The starting design is an 87-residue helical minibinder set against SdhE, an FAD assembly factor from Alphaproteobacteria.

Target sequence: MQDVEIYKKKLMFRAWHRGMKELDLLMGTFAQDELAGLEGDELAQFERLIDSEDNDLLNYFNGKQAVPSALAGTVFERIKAQVFTPDKYGKNL

Starting design: SIEETLKKRGFSKEDRKLYKRVIKRMEKELPDFDSEKFKNFLLIGLNGMAAARKKALSKLSEEEIVKNLVENYKEFLEYVKRKEAQQ

Folding the sequences together gives this model.
């Protein structure tokens, strides 16, 4: 349990400290909102995305490059859709 | 380009026209917005919108798309300002 908390804190830091400001915001806001609740397979999905190179990750999210099967999954789709999900902005209204 | 990305994803000509109008409205509402300067932000947003529309549970009107992108841009701009001030 403590090891998972330390692991998630490291992932949170990495999410906010990318080489591109767009990725900081995309990955960091997802981590801020969701990382505490990720477990098992979804936590592993998030780490694989965090481990990806910035230019590749950018191209997956902007649609210029198809996401590899190893990175595909529910976490990738949730991060991609967060910019336009009505629930994100509806909660603040 | 944004147009080529949307074509590769199989969006209809009507949807591509919609997104073109959305970009023009963002330019009108945001005096500092330059679609070429913020191309990465814009492509991420439009690709996310495409994913949301594919789920069929989020059929956003043109007005909702513009509002969401404008608000997301303002958040992004504040983040950029904060990072530049920390330098």
């Amino acid at each position: 349990m403590q090891d998972v908390e330390i692991y998630k804190k490291k992932l949170m830091f990495r999410a906010w400290h990318r080489g591109m400001k767009e990725l900081d915001l995309l990955m960091g806001t997802f981590a801020q909102d969701e990382l505490a609740g990720l477990e098992g397979d979804e936590l592993a999905q998030f780490e694989r995305l965090i481990d990806s190179e910035d230019n590749d990750l950018l191209n997956y999210f902007n649609g210029k490059q198809a996401v590899p099967s190893a990175l595909a999954g529910t976490v990738f789709e949730r991060i991609k859709a967060q910019v336009f999900t009505p629930d994100k902005y509806g909660k603040n209204l | 380009s944004i147009e080529e990305t949307l074509k590769k994803r199989g969006f209809s000509k009507e949807d591509r026209k919609l997104y073109k109008r959305v970009i023009k409205r963002m330019e009108k509402e945001l005096p500092d917005f330059d679609s070429e300067k913020f191309k990465n932000f814009l492509l991420i947003g439009l690709n996310g919108m495409a994913a949301a529309r594919k789920k069929a549970l989020s059929k956003l009107s043109e007005e909702e798309i513009v509002k969401n992108l404008v608000e997301n841009y303002k958040e992004f701009l504040e983040y950029v300002k904060r990072k530049e001030a920390q330098q």

The binder rests mainly on its third and fourth helices. Helix 3 brings I44 against target L26, F61 and N62, and M49 against target F84. Helix 4 lays F76 and Y79 across target K21 and L25. All structures and binding changes here come from computer prediction, not laboratory measurement. Each design mutates the best one so far, called the baseline.

## Design 1: positions 9, 44 and 72

The predicted outcome of R to I at position 9, I to N at 44 and N to Y at 72 is a large loss of binding. Originally, R9 meets target G63, I44 covers target L26 and F61, and N72 hydrogen-bonds to target V83's backbone. The variant cannot be placed reliably. Putting polar asparagine on a hydrophobic patch is a plausible cause, but the mutations cannot be separated.

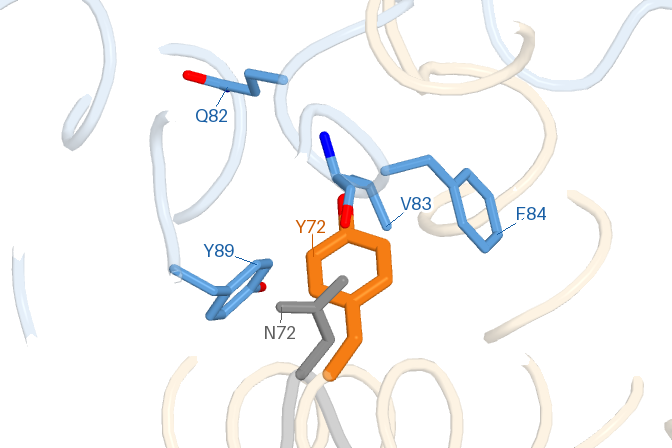
N to Y at position 72, overlaid on the earlier pose near target V83, F84 and Y89, with the old side chain gray, the new one orange and target residues blue. In every panel, a dashed line is a polar contact in that particular model; the description keeps to bonds found in a majority of the models.

## Design 2: positions 51, 67 and 76

With A to I at position 51, K to M at 67 and F to L at 76, predicted binding appears greatly diminished. In the baseline, A51 touches target K80, K67 has no lasting partner, and F76 lies over target K21, E22 and L25. No trustworthy pose emerges, leaving both added bulk at 51 and the lost ring at 76 as suspects.

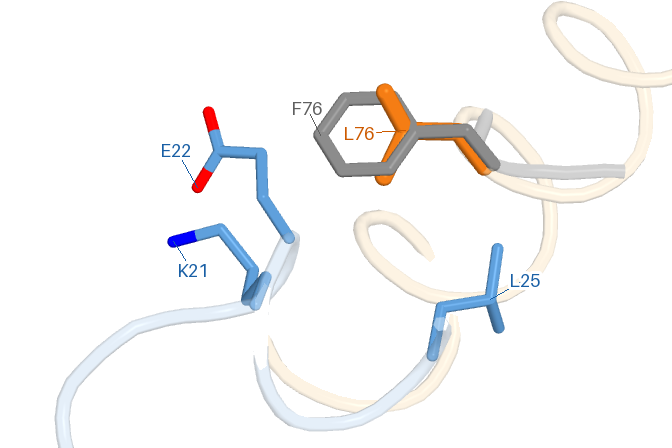
F to L at position 76, overlaid on the earlier pose beside target K21, E22 and L25.

## Design 3: positions 9, 65 and 73

R to Q at position 9, I to M at 65 and Y to Q at 73 make the binder superior to the baseline in predicted binding. Where R9 only met target G63, Q9 hydrogen-bonds to target N62's backbone and leans on target K64. Removing a positive charge near that lysine may help. Neither M65 nor Q73 holds a steady contact, but no mutation can be credited alone. All three enter the baseline.

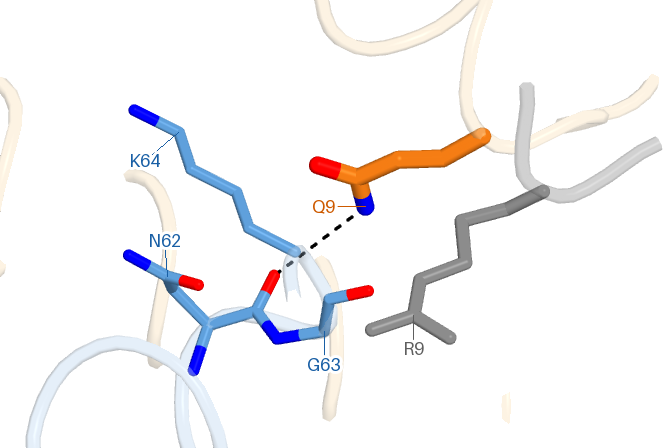
R to Q at position 9 near target N62, G63 and K64, with the old binder overlaid on the new pose.

## Design 4: position 76

Predicted affinity following F to L at position 76, now alone, turns out much lower. Leucine keeps target L25 and reaches Y89, but lets go of K21 and E22. The broad ring probably covers the nonpolar stems of these charged side chains in a way leucine cannot. This mutation could by itself account for design 2.

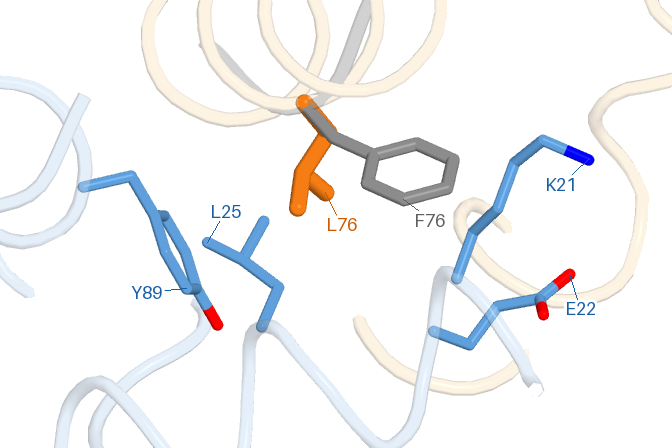
F to L at position 76, with target K21, E22, L25 and Y89.

## Design 5: position 72

The modelled outcome of N to G at position 72 is no real change in binding. Asparagine sits against target V83 and Y89, while glycine only grazes Y89. A side chain can evidently lie in the interface yet contribute little. The baseline keeps N72.

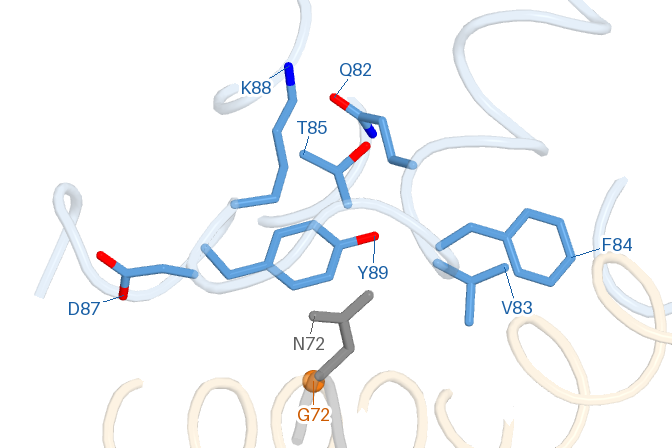
N to G at position 72, near target V83, F84 and Y89.

## Design 6: position 43

In the presence of L to S at position 43, predicted binding appears sharply diminished. L43 only brushes target N62 and K64, yet the serine variant has no dependable placement. Such light contacts do not explain the loss. Leucine may instead steady the binder's own helices.

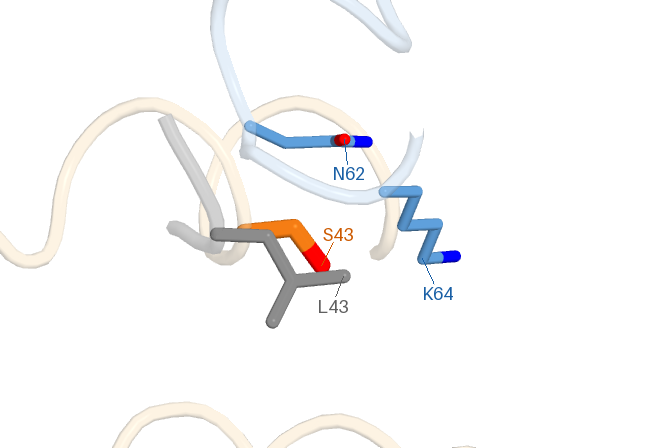
L to S at position 43, beside target N62 and K64.

## Design 7: position 72

N to E at position 72 is expected to leave the binder far inferior to the baseline. Glutamate keeps target V83 and gains a hydrogen bond to target F84's backbone, but leaves Y89, while binder N68 loses its own bond to that backbone. Since glycine is tolerated, the likely problem is glutamate's length or charge, rather than the missing asparagine.

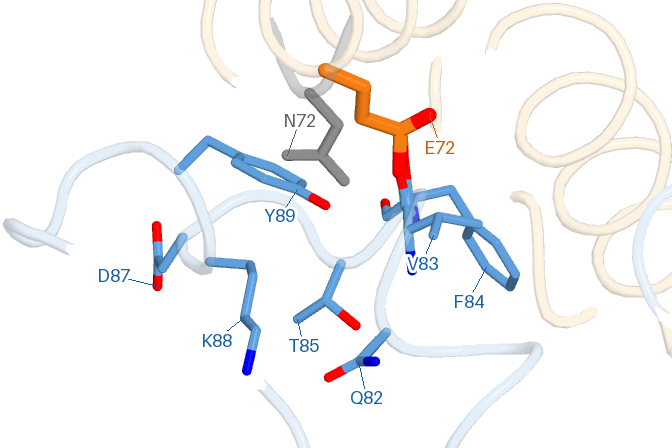
N to E at position 72, near target V83, F84, D87 and Y89.

## Design 8: position 43

Computed affinity following L to K at position 43 turns out far lower. Leucine's slight contact with target N62 and K64 gives way to an uncertain pose. Repulsion from K64 could contribute, but neutral serine also fares badly, so lost hydrophobic character better fits both results.

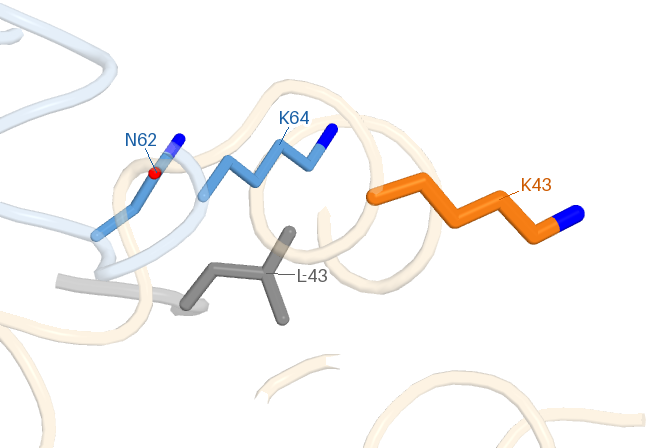
L to K at position 43, overlaid on the earlier pose beside target N62 and K64.

## Design 9: positions 43, 44 and 79

The predicted outcome of L to A at position 43, I to V at 44 and Y to W at 79 is a large drop in binding. The first two trim helix 3 where it faces target L26, L58, F61 and N62. The third enlarges a ring lying against target W16, K21, L25 and L93. No reliable pose results, and given the sensitivity of position 43, tryptophan need not be responsible.

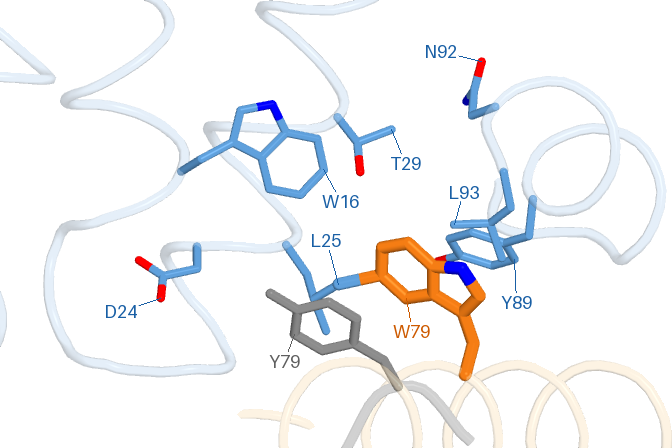
Y to W at position 79, near target W16, D24, L25 and L93.

## Design 10: position 68

With N to Q at position 68, modelled binding appears greatly enhanced. N68 hydrogen-bonds to target F84's backbone and rests against F84 and P86, whereas Q68 only skims V83, T85 and P86. These lighter contacts do not explain the gain. Elsewhere, binder N47, M49 and Y79 pick up target F61, V83 and D24 respectively, so the longer amide may let both helices settle better. Q68 joins the baseline.

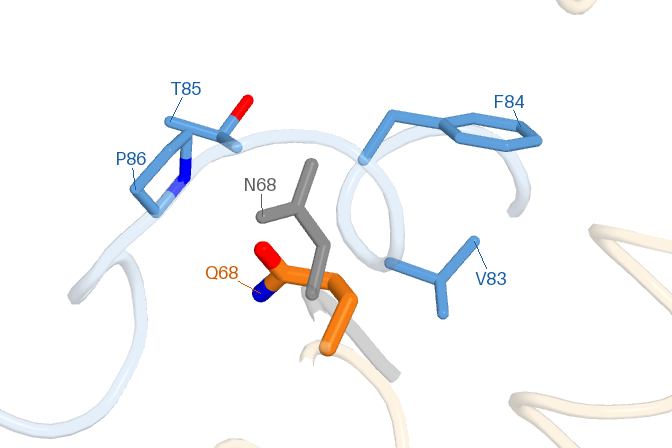
N to Q at position 68, beside target V83, F84, T85 and P86.

## Design 11: position 49

M to L at position 49 makes the binder a much weaker predicted partner than the baseline. Methionine lies against target V83 and F84, while leucine hardly reaches V83, and binder L60 also loses F84. Both side chains are hydrophobic, so methionine's reach and flexibility probably make the difference.

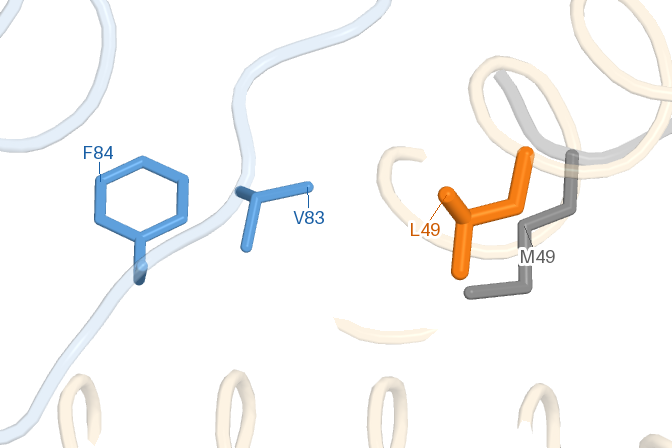
M to L at position 49, facing target V83 and F84.

## Design 12: position 75

Predicted affinity following E to I at position 75 is essentially unchanged. Glutamate hydrogen-bonds to the backbone of target Y89 and G90, but sits close to the like-charged target D87. Isoleucine gives up both the bonds and the repulsion, and touches target P86 instead. These effects may cancel, and the baseline keeps E75.

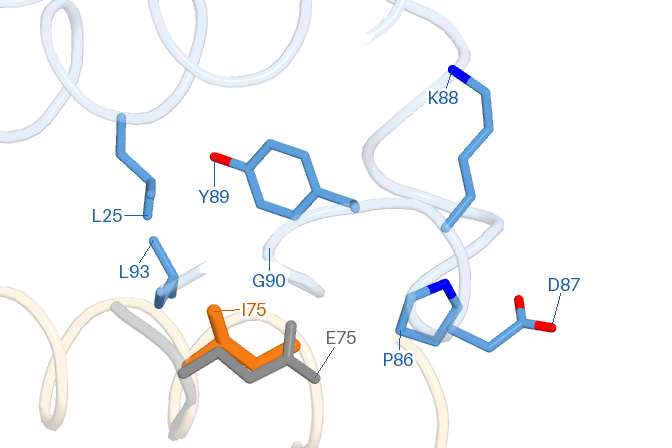
E to I at position 75, near target P86, D87, Y89 and G90.

## Design 13: position 71

The computed outcome of E to M at position 71 is a large loss of binding. Glutamate has no steady target partner, and methionine only grazes target V83, F84 and P86. Meanwhile, binder F41 shifts from target Y89 to F84, and binder N47 loses its side-on contact with target F61. The new hydrophobic group may pull the interface out of alignment.

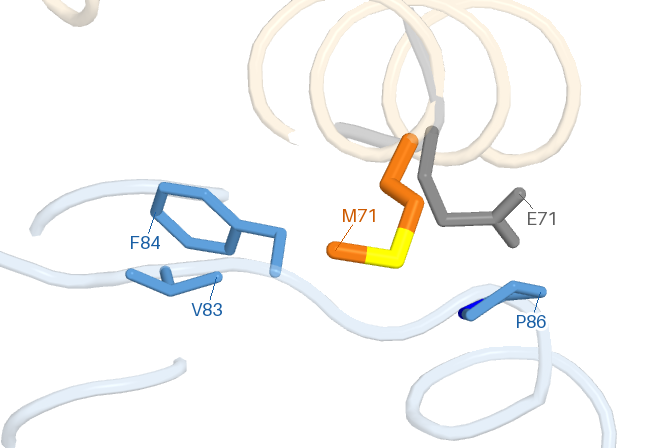
E to M at position 71, near target V83, F84 and P86.

## Design 14: position 44

In the presence of I to S at position 44, predicted binding appears severely diminished. Isoleucine nestles among target L26, L58, F61 and N62, whereas the serine variant finds no convincing pose. A small polar group probably leaves this largely hydrophobic patch uncovered, consistent with the suspicion about asparagine in design 1.

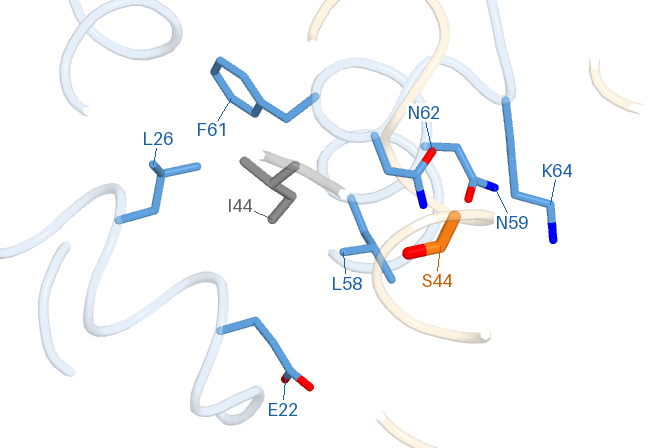
I to S at position 44, overlaid on the earlier pose among target L26, L58, F61 and N62.

## Design 15: position 82

In terms of predicted binding, R to E at position 82 puts the binder far below the baseline. Arginine lies along target L93 and hydrogen-bonds to its backbone, while glutamate holds no steady contact. Arginine can donate hydrogen bonds to backbone oxygens and glutamate cannot, which may be why this attachment to the target's tail disappears.

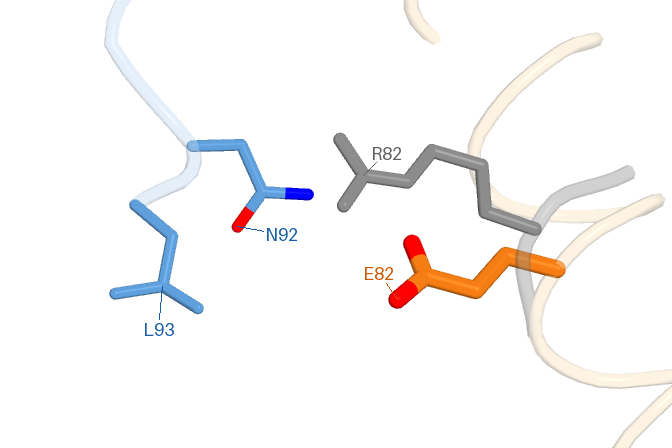
R to E at position 82, beside target N92 and L93.

## Design 16: position 40

Modelled affinity following N to D at position 40 turns out higher. Asparagine touches target E22 and L58. The similarly shaped aspartate keeps L58, hydrogen-bonds to target N62 and forms a salt bridge with target K64. These gains apparently outweigh its closeness to the negative E22, and D40 enters the baseline.

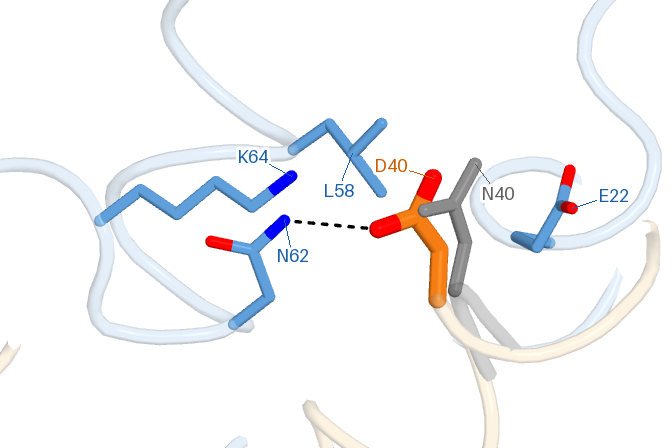
N to D at position 40, among target E22, L58, N62 and K64.

## Design 17: positions 44, 71 and 76

The predicted outcome of I to V at position 44, E to D at 71 and F to W at 76 is a large loss of binding. V44 keeps isoleucine's partners, and D71, like E71, has none. W76 trades target K21 for L26, while binder F41 loses target L25 and Y89. The larger ring may disturb the fit, though its effect is not isolated.

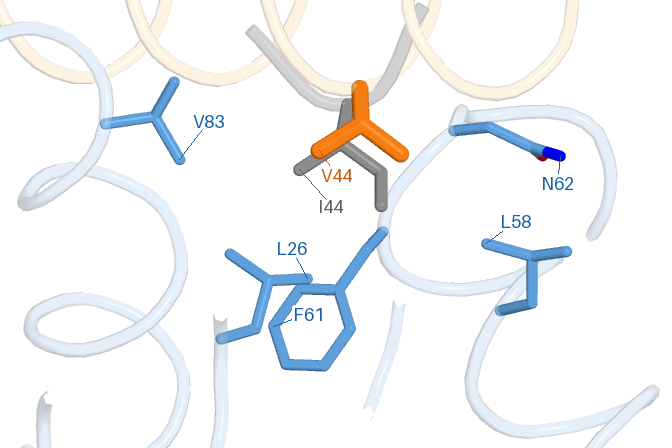
I to V at position 44, near target L26, L58, F61 and N62.

## The overall best

Design 16 is the best overall, with a confidently modelled interface and far better predicted binding than the start. It carries Q9, D40, M65, Q68 and Q73.

Final sequence: SIEETLKKQGFSKEDRKLYKRVIKRMEKELPDFDSEKFKDFLLIGLNGMAAARKKALSKLSEEEMVKQLVENQKEFLEYVKRKEAQQ

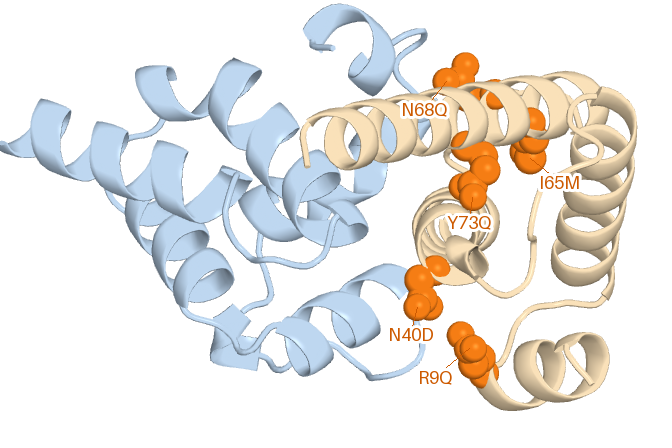
The final complex, with the target pale blue, the binder pale orange and side chains that differ from the start as orange spheres.

## What this target wants

The predictions favor well-fitted hydrophobic side chains: isoleucine at binder position 44 for target L26 and F61, methionine at 49 for target V83 and F84, and phenylalanine at 76 for target K21, E22 and L25. Leucine at 43 matters despite its light contact. Y79 spans target W16, K21 and L25, but is never tested alone.

Around these, the predictions favor aspartate at 40 for target N62 and K64, glutamine at 68 near target V83, and arginine at 82 for target L93. Glutamine at 9 also suits target N62, though its benefit is not isolated. Positions 72 and 75 have some freedom, accepting glycine and isoleucine respectively.

The changes to avoid, by these predictions, are polar residues at 43 or 44, leucine at 49 or 76, methionine at 71, and glutamate at 72 or 82.